The target is a bacterial DUF1330 domain-containing protein, possibly just one domain of it, and the binder is a nanobody.

Target sequence: MSAYLIVEFTVKDPETYRERYAPIAGQTAKQHAGEVIAGNREFLHGDGSLTSGALVRFTDRETALRWYNSPEFQQLIDVRGVAMDARFSLLDGLPMRADDVRQPV

Starting nanobody: EVQLVESGGGLVQAGGSLRLFCAASGFTFSSYKMAWLRQAPGKRREWVALIYTRGKGSYADSVKDRFTISRDNAKNTVSLQMNSLKPEDTAIYFCAREYNGLPDLWGQGTQVTVSS

This is the structural model for those sequences.
Amino acid sequence: MSAYLIVEFTVKDPETYRERYAPIAGQTAKQHAGEVIAGNREFLHGDGSLTSGALVRFTDRETALRWYNSPEFQQLIDVRGVAMDARFSLLDGLPMRADDVRQPV
Amino acid sequence: EVQLVESGGGLVQAGGSLRLFCAASGFTFSSYKMAWLRQAPGKRREWVALIYTRGKGSYADSVKDRFTISRDNAKNTVSLQMNSLKPEDTAIYFCAREYNGLPDLWGQGTQVTVSS
């Protein structure tokens, strides 16, 4: 089942983010079949300390963790800290069960 | 034409106050988060404050409790009230439209100079 990475972040240094972090981080995720499927998060309620967010889909949890722990992504840790404040978390996709809404009542 | 125009910069003594204004045109202003960034001499542009579409503000730690961002969706304006100014607040201040965590449009900037 798919896995979903939630990235919440505030860009502190837009030039470092745009030039040094985002292109490389995006390339590493793409190399592990990661796909950005949502962004431009609006904060509605709760802790609003991080001002934006993105949702990245991976084939499964193991693939997402292999990417996160990869040398090519981990080597960005210092540049990431300059570019942004961030929180990464991972969700399992839920399996589709029999008798979903597509079946007649 | 899509445009952001900053105004209200100037010279002020430390401890003083200044209010910056930004006029937006050419896009659906109420649908975008808006921000102020600044660039001090020899430094990269940095985030200062952001305002959500519904008017809640978020601030860099260095300006928290001294600066207030606000917006008027009827007039397509964003403003930044800067109080208790310090020499380290000296910079060119840019109004920006924010999309996906990054400024995707900004103006030419307005200079703020805080003397000791």

The site on the target has two main parts. One runs from a strand (F9 to V11) through a loop into a helix (P14 to Y17). The other comprises the strand and loop residues G39 to L44, G48, and T51 to G53. Numbering is sequential along each chain and follows no antibody scheme.

All structures and binding effects here are computed, not measured in a laboratory. Each trial edits the best design so far, initially the starting nanobody.

Do L50F, Y52V and Y99R together help or harm binding? In the binder's CDR2 loop, L50 touches target T51, and Y52 touches target E42, F43 and T51. In CDR3, Y99 rests against target N40.

Prediction: Neither, really. Binder F50 adds contact with target T10, while V52 lets go of target T51 and R99 only grazes target N40. Binder P103 also loses its hydrogen bond to target R18. Gains and losses may cancel, and the edits are not kept.

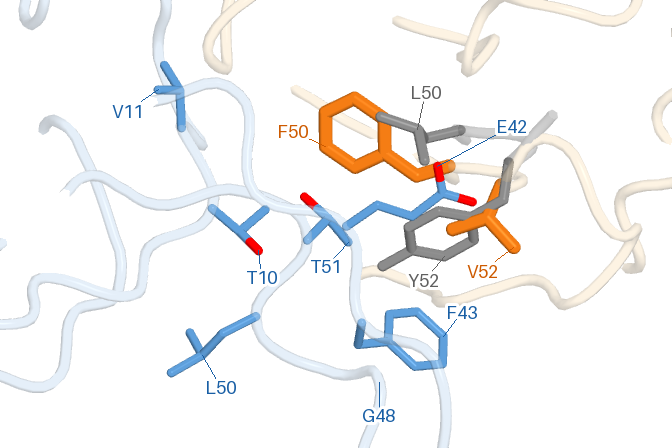
Y52V and L50F near target T10, E42, F43 and T51, with old side chains gray, new ones orange and target residues blue. Dashes in these pictures mark polar contacts in a single prediction; only those that persist from model to model count as bonds in the text.

What is the effect of N100D on binding? Binder N100, in CDR3, lies against target N40 and hydrogen-bonds with it.

Prediction: Neutral. Aspartate keeps those bonds and also touches target G39, while binder R44 gains a salt bridge to target D13. Its resemblance in shape to asparagine probably lets it do the same job. The edit is set aside.

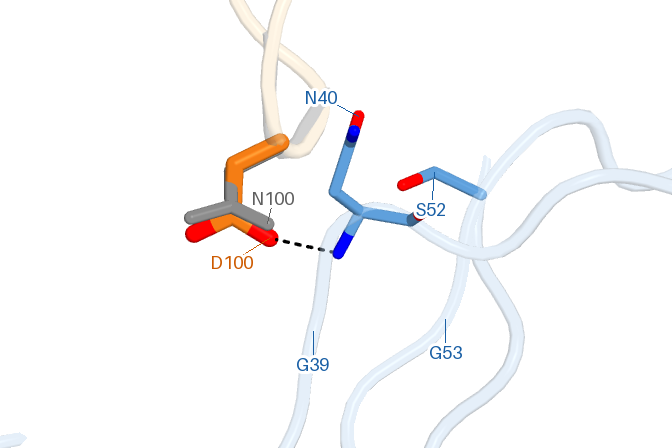
N100D beside target G39 and N40.

Do Y52K, Y99G and L102F damage the interface? Binder Y52 meets target E42, F43 and T51, Y99 meets target N40, and L102 in CDR3 sits against target V11, P14 and Y17.

Prediction: Yes, binding likely suffers badly. The variant cannot be placed reliably on the target and is dropped. Removing both tyrosines may cost too much packing, but no single edit can be blamed.

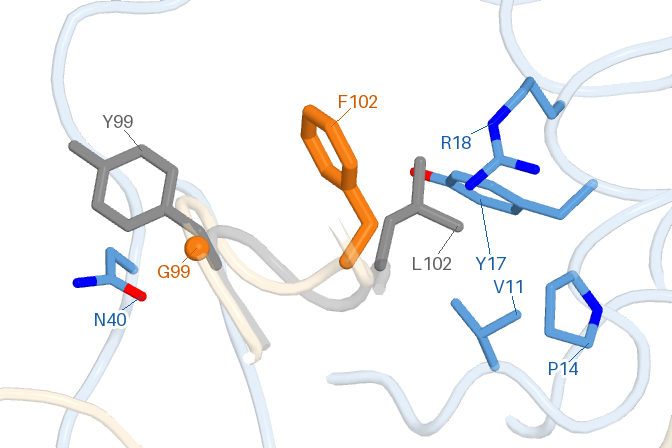
L102F and Y99G overlaid on the earlier pose, near target V11, P14, Y17 and N40.

Plainly, do Y52L, Y99F and G101K help or harm? The binder's tyrosines cover target E42, F43, T51 and N40, and the backbone of G101, in CDR3, hydrogen-bonds to target S52.

Prediction: They harm binding greatly and are discarded. No dependable bound structure emerges. A long, charged lysine may be hard to fit where glycine approaches the target closely, though the other edits could contribute.

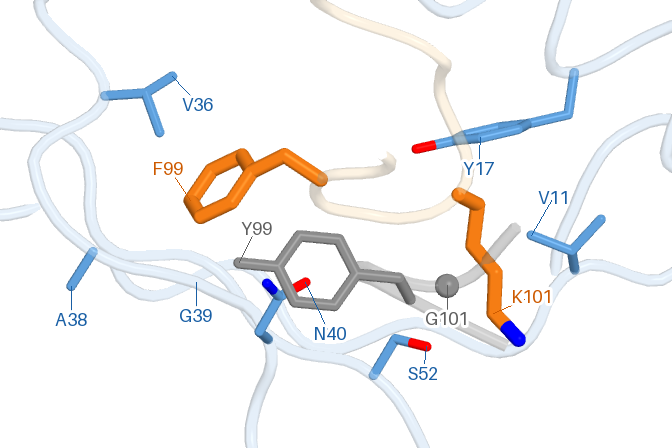
G101K and Y99F among target V11, Y17, N40 and S52.

How do T53S and G101N affect binding? Binder T53, in CDR2, touches and hydrogen-bonds to target E42, while G101 bonds to target S52.

Prediction: Neutral. Serine retains a hydroxyl and the bond to target E42. Binder N101 trades its backbone bond for packing against target F9 and S52, and binder Y52 loses some contacts. The new packing may offset these losses. Neither edit is kept.

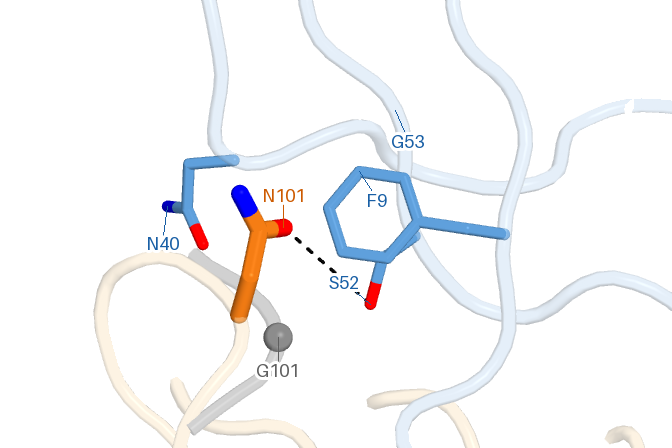
G101N beside target F9, N40 and S52.

Would K33S with Y52L damage the interface? Binder K33, in CDR1, hydrogen-bonds to the backbone of target R41 and T51, and Y52 lies against target E42, F43 and T51.

Prediction: Yes, binding likely suffers severely. The model finds no convincing placement, and the pair is dropped. Serine is probably too short to bridge the backbone groups that lysine reaches, although this trial does not separate the edits.

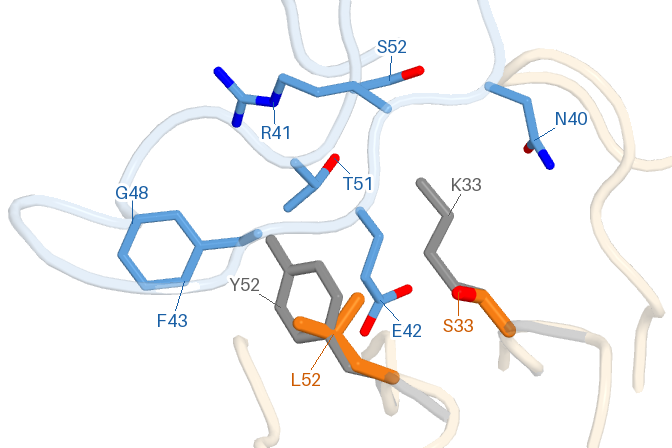
Y52L and K33S overlaid on the earlier pose, near target R41, E42, F43 and T51.

Does Y52R alone help or harm binding? It replaces the binder ring that touches target E42, F43 and T51.

Prediction: It harms, so tyrosine stays. Arginine might seem a natural partner for the acidic target E42, but there is no trustworthy pose to show such a pairing. A long, positive side chain may simply fit poorly here.

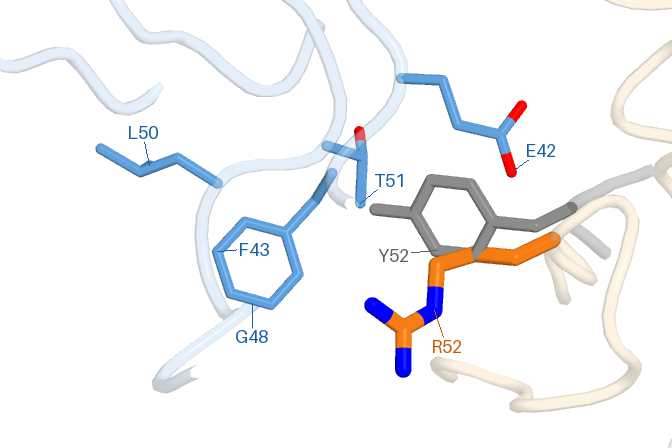
Y52R near target E42, F43 and T51.

What effect does K56R have on binding? Binder K56, in CDR2, leans on target F43.

Prediction: Neutral. Arginine keeps that contact and adds a hydrogen bond to the backbone of target G46. Elsewhere, binder R44 gains a salt bridge to target D13, while binder L37 leaves target P14. The two long, basic side chains appear interchangeable, and the edit is not adopted.

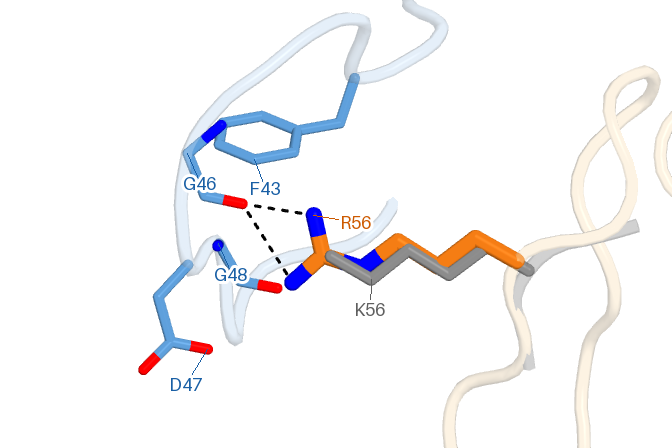
K56R beside target F43 and G46.

Is the interface damaged by N100F, L102Y and P103L? In the binder's CDR3, N100 bonds to target N40, L102 touches target V11, P14 and Y17, and P103 touches target P14 and makes a backbone hydrogen bond to target R18.

Prediction: No, binding likely holds. Binder F100 keeps its backbone bond to target N40 and adds contact with target G39. Binder Y102 retains only target Y17, L103 retains only target P14, and G101 loses its bond to target S52. The contacts do not explain why these losses cost so little. The starting nanobody remains the best design so far.

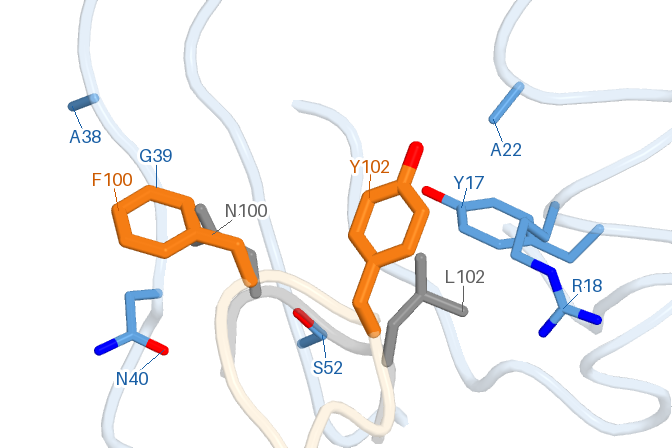
N100F and L102Y near target Y17, G39 and N40.

Does L102F by itself help or harm? The binder's leucine lies against target V11, P14 and Y17.

Prediction: It helps, and F102 is carried forward. The ring packs along target P14, Y17 and R18, giving up V11, while binder P103 loses its bond to target R18. A broad, nonpolar face may suit the helix in this version of the loop. The earlier setback involving L102F therefore probably arose from its companion edits or from the combination.

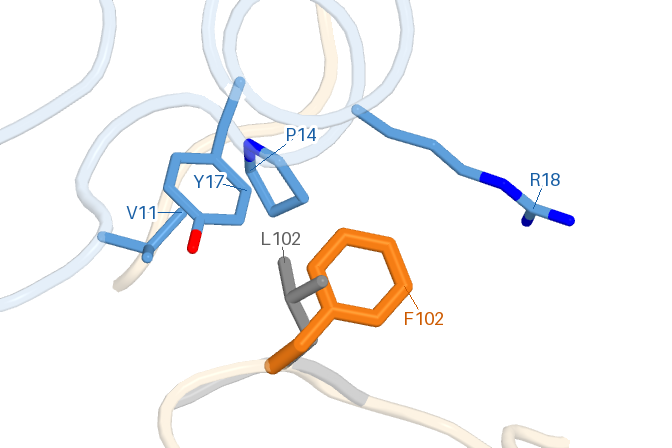
L102F beside target V11, P14, Y17 and R18.

What is the combined effect of Y52R, Y99F and P103D? Binder Y52 now touches target E42 and F43, Y99 touches target N40, and P103 touches target P14.

Prediction: Strongly negative. The bound arrangement is uncertain, and the edits are rejected. Y52R is already unfavorable alone, and placing a charged aspartate against the nonpolar target P14 may add to the cost.

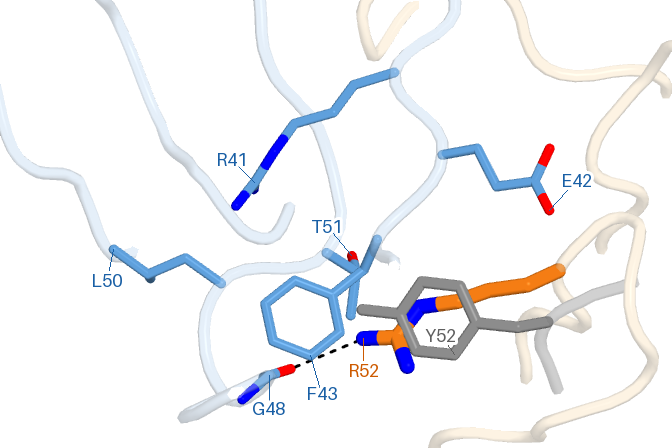
Y52R among target R41, E42, F43 and T51.

Do R54N, K56L and P103Y damage the interface? Binder R54, in CDR2, only brushes target E42 and L44, while K56 rests on target F43 and P103 on target P14.

Prediction: No, they likely benefit binding greatly, and all three enter the best design so far. Binder N54 hydrogen-bonds to the backbone of target F43. Binder Y103 packs against target V11 and P14 and bonds to the backbone of that valine, whereas L56 makes little contact. Among other shifts, binder Y52 gains a bond to the backbone of target L50, G101 loses its bond to target S52, and F102 leaves target P14. New bonds to backbone in both parts of the site may explain the gain, but no edit can take sole credit.

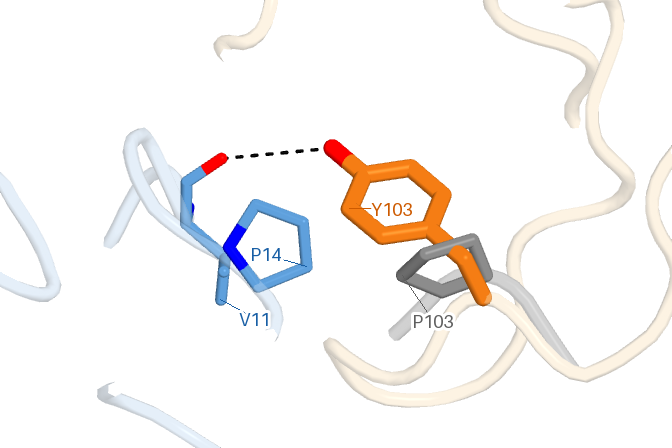
P103Y beside target V11 and P14.

Put plainly, does G55S help or harm? Binder G55, in CDR2, has no lasting contact with the target.

Prediction: Neither, really. Serine finds no steady partner either, and glycine stays. Binder Y52 loses its bonds to the backbone of target G48 and L50, which suggests that they contribute little.

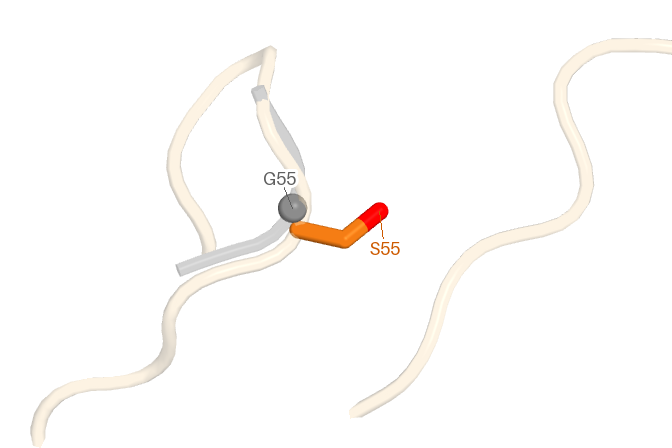
G55S, with no target residue close enough to be drawn.

What do K33E, N54Q and L56F do to binding? Binder K33 bonds to the backbone of target R41 and T51 and touches target E42. Binder N54 bonds to the backbone of target F43, and L56 skims target F43 and L44.

Prediction: The effect is strongly negative. No reliable complex is modelled, and the edits are dropped. Glutamate cannot donate lysine's hydrogen bonds and may be repelled by target E42, though the two larger CDR2 side chains could also interfere.

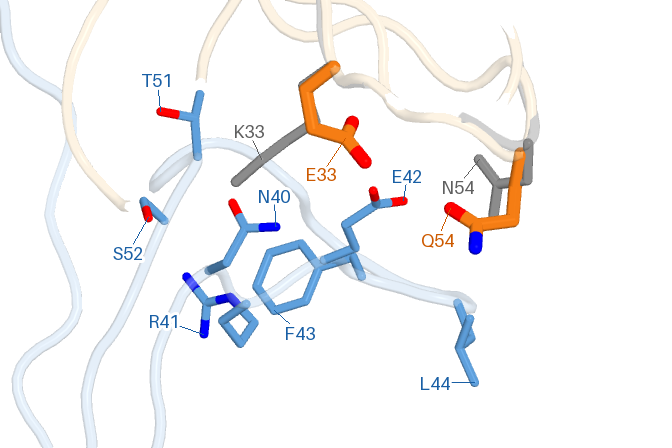
K33E and N54Q overlaid on the earlier pose, near target R41, E42, F43 and T51.

Would Y52K and Y99K damage the interface? Binder Y52 now touches target E42 and T51 and bonds to the backbone of target G48 and L50. Binder Y99 still meets target N40.

Prediction: Yes, binding likely suffers greatly. The variant has no well-defined position on the target and is not kept. The result fits the idea that binder position 52 disfavors a long, positive side chain, although Y99K may share the blame.

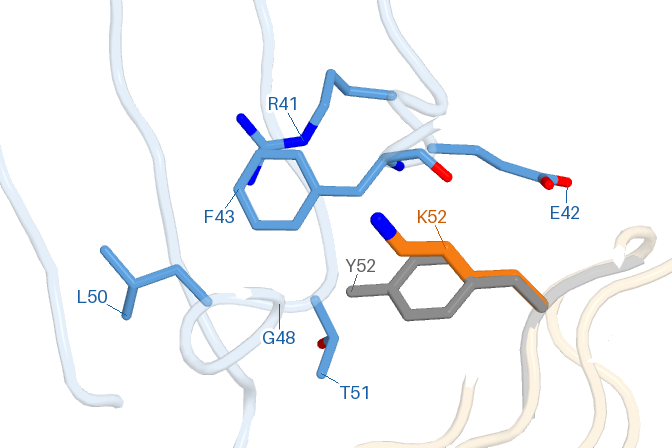
Y52K overlaid on the earlier pose, near target E42, G48, L50 and T51.

Do Y52G and F102T help or harm binding? Binder Y52 contacts target E42, G48, L50 and T51, while F102 now lies along target Y17, R18 and A22.

Prediction: They help, and both are kept. Binder G52 hardly reaches target E42, and T102 hardly reaches target Y17, so their own contacts do not explain the gain. However, binder L56 now packs against target F43, and G101 recovers its backbone bond to target S52. Smaller residues may let both loops settle more favorably, but neither edit is tested alone.

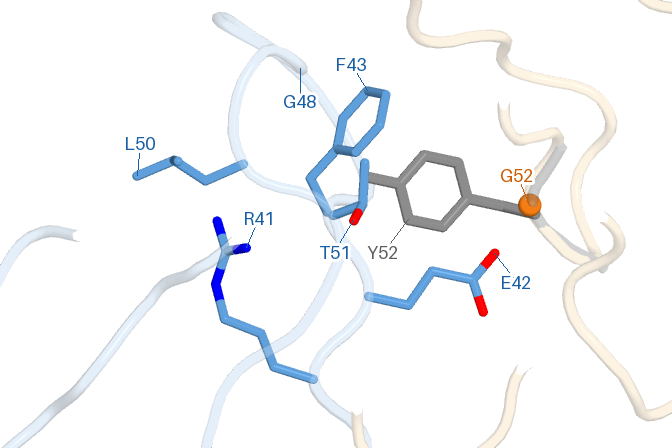
Y52G near target E42, F43, G48, L50 and T51.

The overall best design carries Y52G, R54N, K56L, L102T and P103Y. It is predicted to bind far better than the start, with a confidently modelled interface.

Final nanobody: EVQLVESGGGLVQAGGSLRLFCAASGFTFSSYKMAWLRQAPGKRREWVALIGTNGLGSYADSVKDRFTISRDNAKNTVSLQMNSLKPEDTAIYFCAREYNGTYDLWGQGTQVTVSS

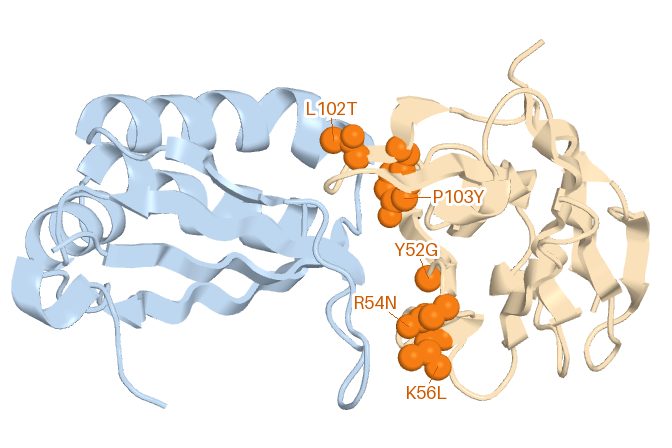
The final complex, with the target pale blue, the binder pale orange and side chains that differ from the start as orange spheres.

What does this target want from a binder? The predictions favor hydrogen bonds to its backbone, supported by packing. Around target G39 to F43, they favor lysine at binder position 33, a small hydroxyl side chain at 53 for target E42, and asparagine or aspartate at 100 for target N40, with Y99 alongside. Asparagine at binder position 54, leucine at 56 and tyrosine at 103 are favored as a set, the tyrosine both covering target V11 and P14 and bonding to backbone.

The binder's framework also carries the modelled interface, though no trial edits it. W47 pairs backbone to backbone with target K12, R44 forms a salt bridge with target D13, and L37 and W106 cover target P14.

More bulk is not consistently favored. Phenylalanine improves on leucine at binder position 102, yet once N54, L56 and Y103 are present, threonine there with glycine at 52 is predicted to do better still. The predictions argue against arginine at binder position 52 and, on the weaker evidence of combined edits, against lysine at 52 or 101, aspartate at 103, and replacing K33.